User: The target is an acyl-CoA thioesterase from Cyanophyceae: MNKKPFEVEIEVAIKTYDIDFAGIVSNIVYIRWLEDLRLKMLELYCPLEELIAKGYCPIVNSTAIKYQKALRLGNHAVGRMWMSQLGRLRCTLEAEIYLGQEIAATATQVGFFIDLETMRPRAIPEEFKHIYNRHN
The starting design is a 93-residue minibinder: SVKKSAVVVITDPNGIRIYTAEWERGDDGNSATVTIFDEDGEELATVDLTFADPEAEWAVSKVTLPDGTELQVIVLRDEDNEITADIILLKAN

The two are predicted to dock like this:
Amino acid sequence: MNKKPFEVEIEVAIKTYDIDFAGIVSNIVYIRWLEDLRLKMLELYCPLEELIAKGYCPIVNSTAIKYQKALRLGNHAVGRMWMSQLGRLRCTLEAEIYLGQEIAATATQVGFFIDLETMRPRAIPEEFKHIYNRHN
Amino acid sequence: SVKKSAVVVITDPNGIRIYTAEWERGDDGNSATVTIFDEDGEELATVDLTFADPEAEWAVSKVTLPDGTELQVIVLRDEDNEITADIILLKAN
């Protein structure tokens, strides 16, 4: 029970263009890091290419972020993400951005899938239930 | 009921589209109204959606905007019957 469902980790790169006029990472940049985490999650657990071939398109419906500690150029940060809830249509992803051992930001994202052909909501793939239940 | 809103940004090969969606659950508890505005605040469309049955968790409706753009309007509801709306581009003008 040491690994959360769908857990992933990435090193997040801080670039000069990520820095706002106040000398810290802009809030919008965190949204891109959350996308990088979701893409890594799909790569490891359910390749995006396979989902698309089956006619699924993932959609993020909502994002909530708490900014707790500023990040600056030269900082080394790590992002972690996992699935905290899995329903029939919606799933909840939780994320933490670390500066060393301290949390710089936390985030929650809620997502669902649409059918690429009909553009209508579609139940989350059954494969997700098997992966999720292995860790719960 | 309470109106909610969100800004929806859609990227397609022709550029970026910015809409505001406002939505509200219908008084019967099994419907929703979604109004779509352009980035200048002008109303483009109003869509009424009805869930297929009391247990249905989503409803959709296609809408054609004055400029010919076709959107899929999607509403989702949770176990507390709270509505969230989203918009997807179906066809560019």
What is the site like?

Advisor: The target offers a strand surface that includes Ile59 to Thr63, Val110 and Phe112, a helix bearing Ile28, Ile31 and Arg32, and loops at Arg88 to Arg90 and Met119 to Pro121. Every structure and every effect on binding described here is computed, not measured.

User: Each step starts from the incumbent, the best design so far. Does binder Val60 to Trp reduce predicted affinity?

Advisor: Yes, computed affinity decreases. The valine, on strand 5, rests against target Arg120 and Pro121, whereas the tryptophan variant has no reliable pose. The double ring is probably too bulky beside this loop, and the starting design remains the incumbent.

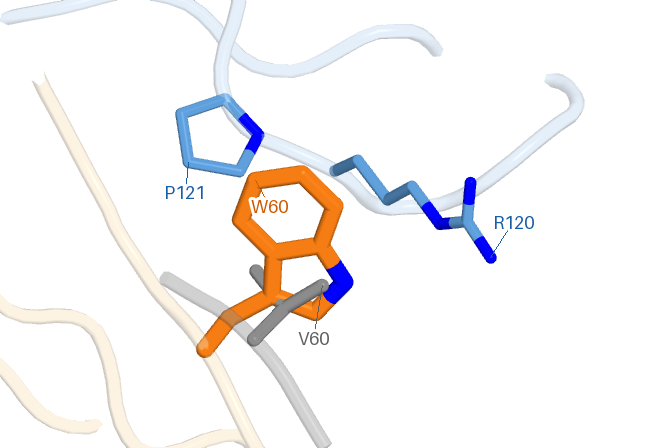
Binder Val60 to Trp, with the old side chain gray, the new one orange, and target Arg120 and Pro121 blue. Each close-up shows one of several predicted models, with close polar atoms joined by dashes; only those that persist from model to model count as bonds in the text.

User: Does Ile83 to Phe leave binding intact?

Advisor: Yes, and it is predicted to improve it. On strand 7, isoleucine has no lasting target contact, and phenylalanine only grazes target Arg90. Elsewhere, binder Ala6, Val7 and Val8 gain contacts with target Ser62, Thr63 and Asn61 respectively, while binder Ile74 and Leu90 leave target Pro121 and Met119. The benefit may therefore be indirect. Phe83 is carried forward.

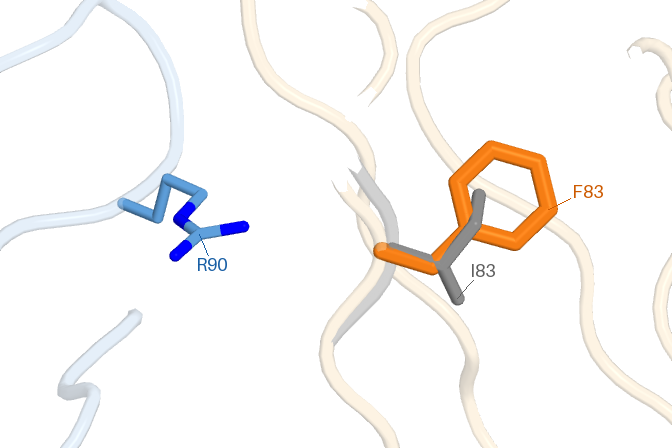
Ile83 to Phe near target Arg90, with the earlier binder laid onto the variant's pose.

User: If Val8 to Glu goes into the binder, is the complex more or less stable?

Advisor: Far less stable, by prediction. This strand 1 valine lies against target Asn61 and Ser62, and with glutamate no convincing complex emerges. A partly buried charge may be costly, and glutamate also favors strands less than valine does. Val8 stays.

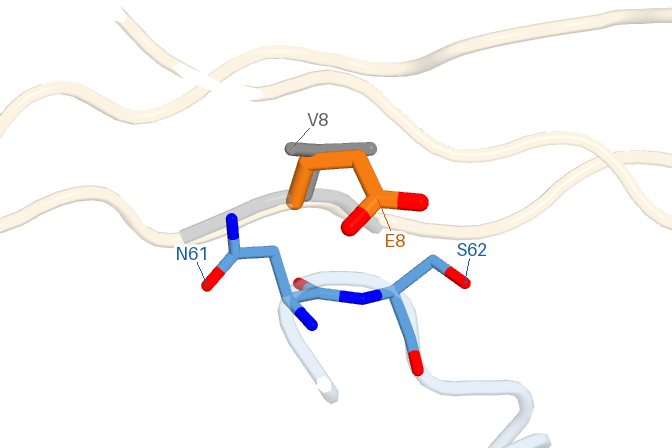
Val8 to Glu, laid onto the earlier pose beside target Asn61 and Ser62.

User: With Val9 to Asp, does the binder become less sticky toward the target?

Advisor: Yes, much less sticky in the model. Valine contacts target Ile28 and Ile31, and its backbone hydrogen-bonds to that of target Asn61. The aspartate variant cannot be placed with confidence, plausibly because a carboxylate is a poor substitute for compact hydrocarbon against two isoleucines. The replacement is dropped.

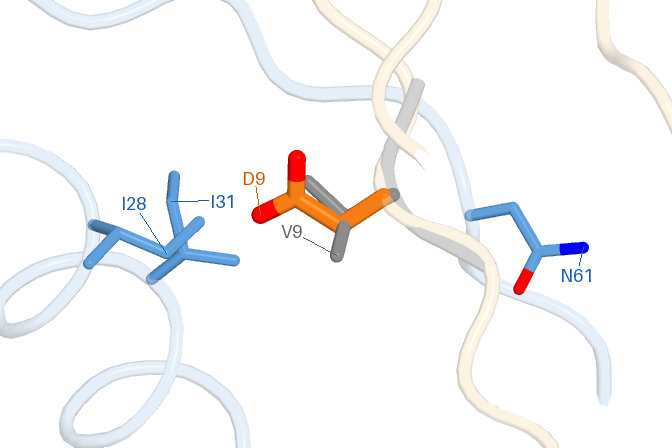
Val9 to Asp, laid onto the earlier pose beside target Ile28, Ile31 and Asn61.

User: Does Asp86 to Phe cost us anything in binding?

Advisor: No, it brings a large predicted gain. Aspartate, on strand 7, hydrogen-bonds to the backbone of target Asn61 and Ser62 and touches Phe112. Phenylalanine gives up those bonds and spreads across the target's Ile59, Val60, Asn61, Val110, Gly111 and Phe112. This mostly nonpolar patch likely rewards a ring that shields it from water. Binder Val7 also shifts its backbone pairing from target Thr63 to Ser62. Phe86 joins the incumbent.

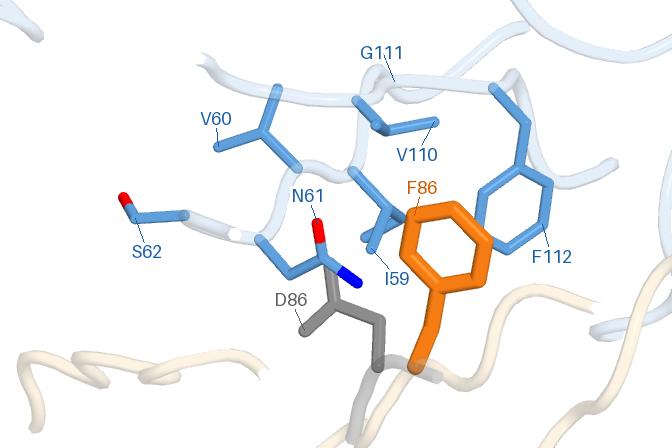
Asp86 to Phe among target Ile59 to Ser62 and Val110 to Phe112.

User: What consequence does Ser5 to Leu have for binding?

Advisor: Modelled binding becomes much weaker. Either residue on strand 1 merely brushes target Thr63, so local contacts do not explain the drop. Farther away, binder Val60 and Gln72 lose contacts with target Arg120. Ser5 is retained.

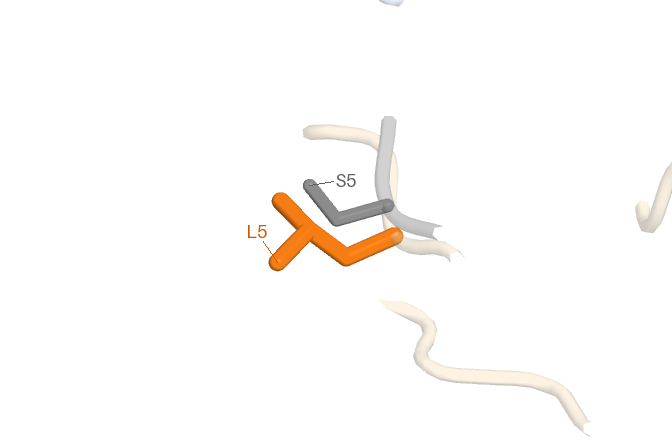
Ser5 to Leu, with no target residue close enough to draw.

User: Does Glu57 to Ile reduce affinity?

Advisor: Yes, predicted affinity falls sharply. This loop glutamate forms a salt bridge with target Arg88 and leans on Leu89, while the isoleucine variant finds no dependable pose. Losing the charge pair is the likely cause, and Glu57 stays.

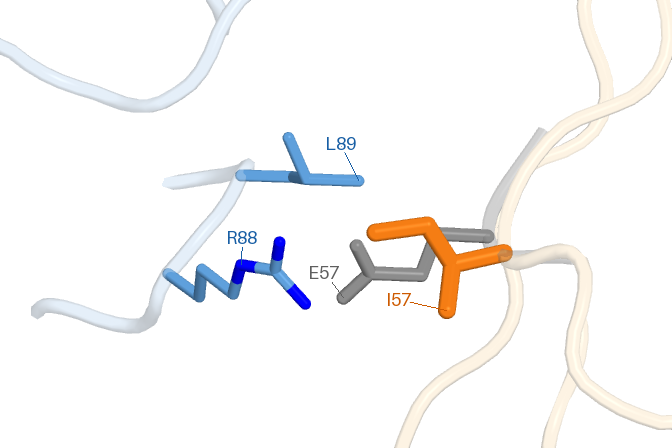
Glu57 to Ile beside target Arg88 and Leu89.

User: Does Trp58 to Met leave binding intact?

Advisor: No, it severely impairs computed binding. Tryptophan on strand 5 covers target Arg120 and Pro121, and methionine leaves the pose uncertain. A broad aromatic face suits arginine and proline, and a thin, flexible chain probably cannot stand in for it. The incumbent keeps Trp58.

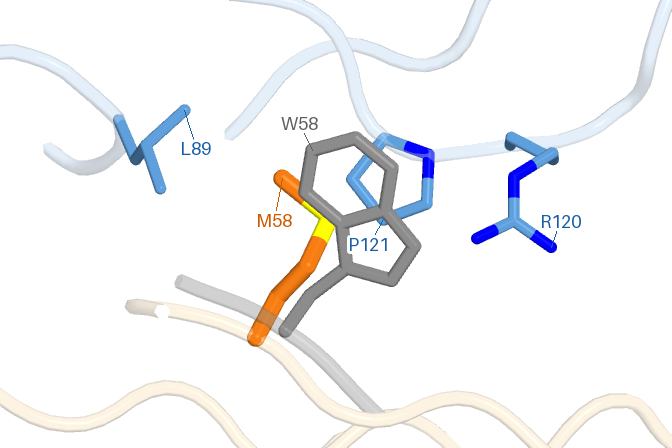
Trp58 to Met near target Leu89, Arg120 and Pro121.

User: If Phe86 to Lys goes in, is the complex more or less stable?

Advisor: It is expected to be far less stable. Where the ring spans the target strands around Ile59, Val110 and Phe112, lysine yields no trustworthy arrangement. It presumably removes aromatic packing while bringing a charge to a nonpolar patch. Phe86 remains.

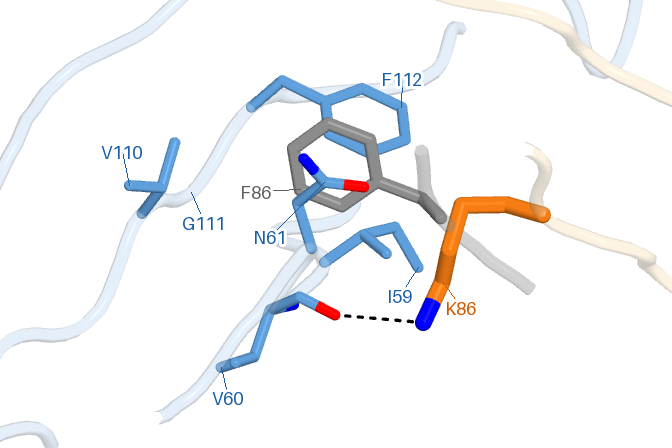
Phe86 to Lys among target Ile59 to Asn61 and Val110 to Phe112.

User: With Val9 to Trp, does the binder become less sticky?

Advisor: Yes, it is predicted to be far less sticky. Tryptophan still meets target Ile28 and Ile31, but binder Ala6 leaves target Asn61 and Thr63, and binder Val7 loses its backbone bond to target Ser62. The larger side chain seems to disturb how strand 1 sits, and new contacts elsewhere do not compensate. Valine is kept.

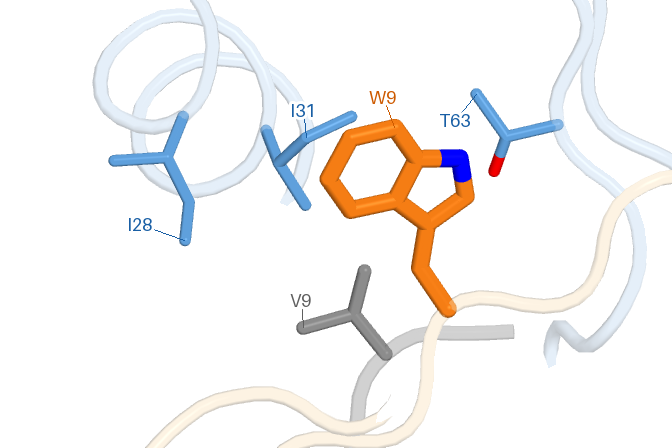
Val9 to Trp near target Ile28, Ile31 and Thr63.

User: Does Ile16 to Val cost anything?

Advisor: No cost to speak of; predicted binding holds. Isoleucine on strand 2 only skims target Arg32, and valine has no persistent contact, so the missing methyl group appears to matter little. The incumbent is unchanged after this step.

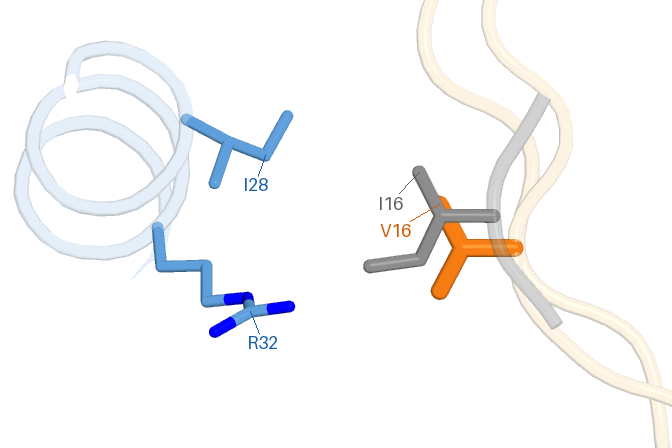
Ile16 to Val near target Ile28 and Arg32.

User: What does Ala6 to Asn do to binding?

Advisor: Computed binding becomes much weaker. Alanine nestles against target Asn61 and Thr63, whereas asparagine contacts Ser62 instead. Binder Val60 and Gln72 also lose target Arg120, and binder Thr84 loses target Val110. A larger, polar group may not fit where the strands meet, so Ala6 stays.

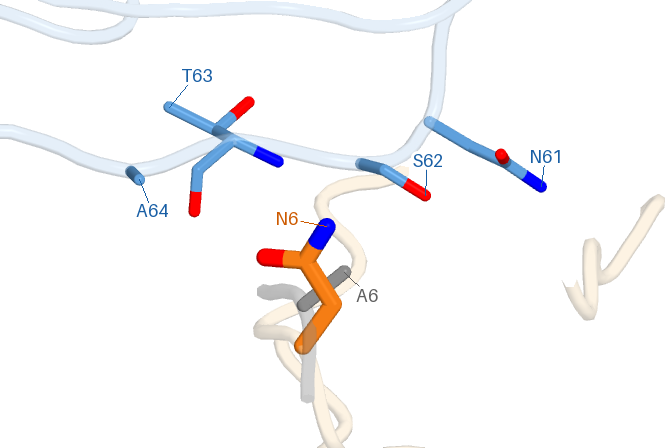
Ala6 to Asn beside target Asn61 to Ala64.

User: Does Ala85 to Leu reduce affinity?

Advisor: Yes, modelled affinity drops steeply. Alanine on strand 7 makes a backbone hydrogen bond to target Asn61, which leucine hardly reaches. The pose shifts, and binder Ala6 and Val7 lose their hold on target Asn61 to Thr63. Added bulk probably forces this rearrangement, and the replacement is set aside.

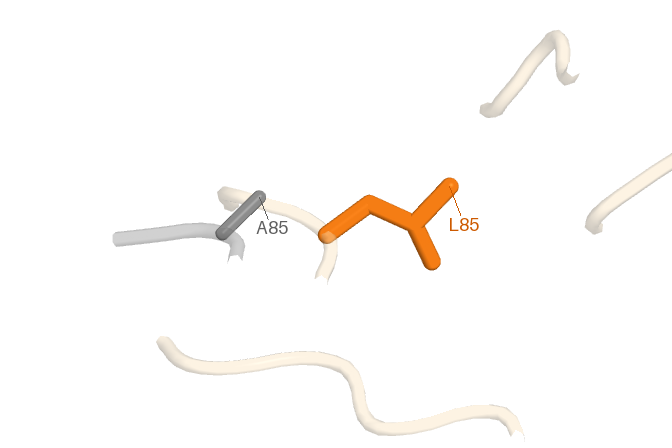
Ala85 to Leu, with no target residue near enough to show.

User: Does Val9 to Met leave binding intact?

Advisor: No, predicted binding suffers greatly, and Val9 stays. Methionine keeps contact with target Ile28 and Ile31, yet binder Ala6 and Val7 lose the same contacts as with tryptophan. Taken with aspartate, this suggests the position needs valine's short, branched shape as well as its nonpolar character.

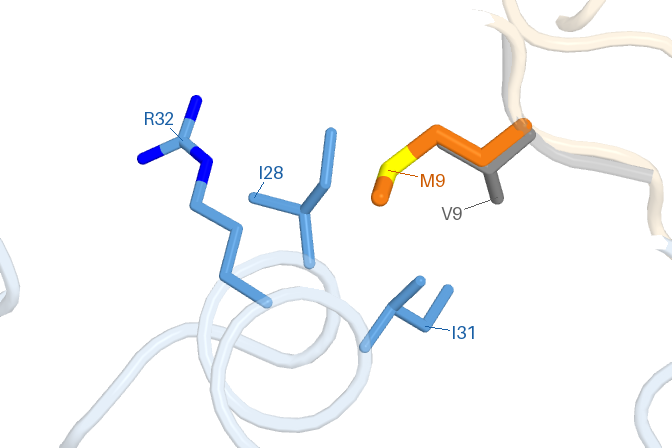
Val9 to Met near target Ile28, Ile31 and Arg32.

User: If Ala21 to Leu goes in, is the complex more or less stable?

Advisor: More stable, according to the prediction. Neither residue, on strand 2, keeps in contact with the target. Binder Ile16 now settles against target Arg32, while binder Phe86 loses target Gly111. Leucine might improve packing within the binder, but the contacts do not establish why it helps. Leu21 enters the incumbent.

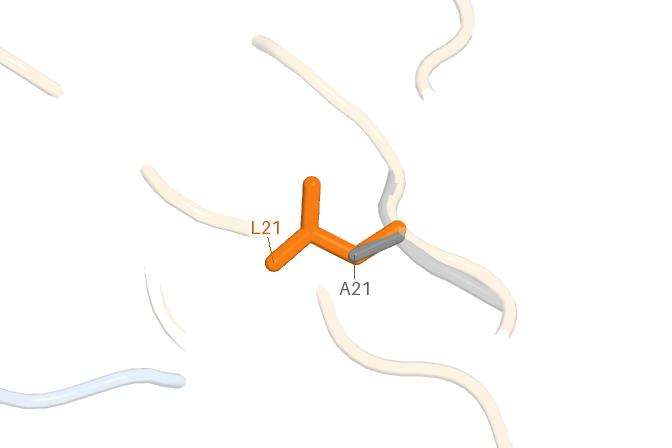
Ala21 to Leu, with no target residue within drawing range.

User: With binder Val60 to Ser, does the design become less sticky?

Advisor: No, it is about equally sticky in the model. Serine gives up valine's contact with target Arg120, and binder Ile16 and Ile18 lose target Arg32 and Ile28 respectively. Given the tryptophan result, avoiding bulk here seems more important than touching the target. The incumbent retains valine.

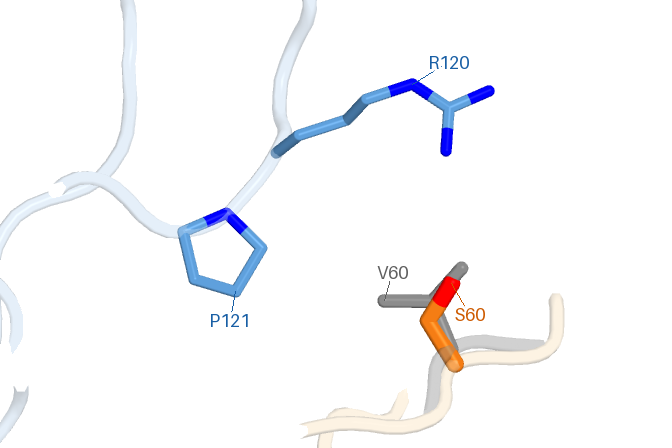
Binder Val60 to Ser beside target Arg120 and Pro121.

User: Does Phe86 to Ser cost us anything?

Advisor: Yes, much of the predicted binding is lost. Serine hydrogen-bonds to target Asn61 and still touches Phe112, but no longer reaches the target's Ile59, Val60 or Val110. As with aspartate, polar bonding apparently cannot match broad nonpolar coverage. Phe86 is kept.

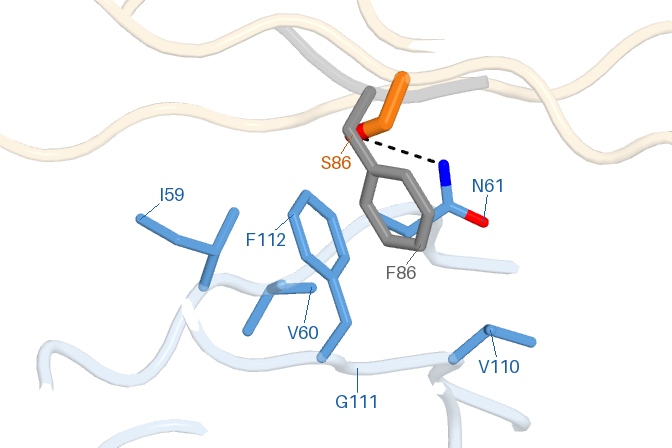
Phe86 to Ser among target Ile59 to Asn61 and Val110 to Phe112.

User: What consequence does Glu57 to Phe have?

Advisor: Binding is predicted to become far weaker. The ring lies against target Arg88 and Leu89 but cannot form the salt bridge, and the binder's strand 1 contacts rearrange. Both nonpolar replacements thus point to the charge as what matters, and Glu57 remains.

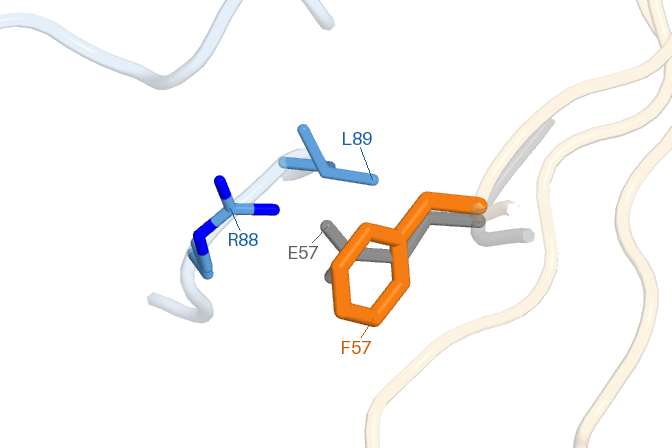
Glu57 to Phe beside target Arg88 and Leu89.

User: Which design ranks highest overall?

Advisor: The one carrying Ala21 to Leu, Ile83 to Phe and Asp86 to Phe, whose predicted binding is far better than the start's: SVKKSAVVVITDPNGIRIYTLEWERGDDGNSATVTIFDEDGEELATVDLTFADPEAEWAVSKVTLPDGTELQVIVLRDEDNEFTAFIILLKAN

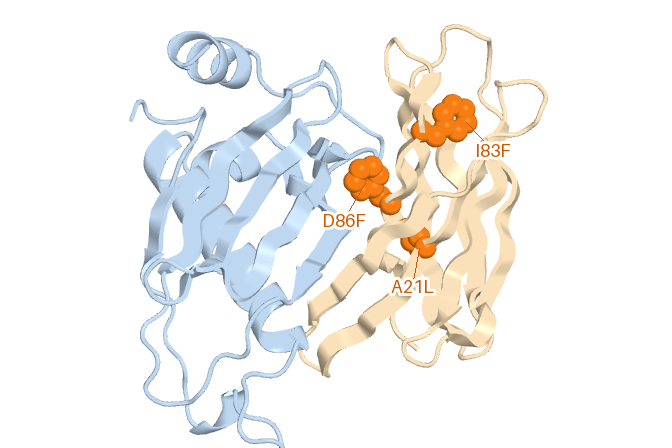
The final complex, with the target pale blue, the binder pale orange, and side chains that differ from the start as orange spheres.

User: What does this target want from a binder?

Advisor: The predictions favor a large nonpolar ring at binder position 86, covering the target strands around Ile59, Val110 and Phe112. Alongside it, they favor compact binder residues: Ala6, Val8 and Ala85 near target Asn61, and Val9 against target Ile28 and Ile31, with the backbone of binder Val7 paired to target Ser62. At the loops, they favor an acid at binder position 57 for target Arg88, and tryptophan at 58 for target Arg120 and Pro121.

Binder Ser5, Leu21 and Phe83 are preferred for less evident reasons, while valine at 16 and serine at 60 are tolerated. The predictions argue against polar or charged groups at binder position 86, acids at 8 and 9, nonpolar replacements at 57, and extra bulk at 5, 6, 9, 60 or 85.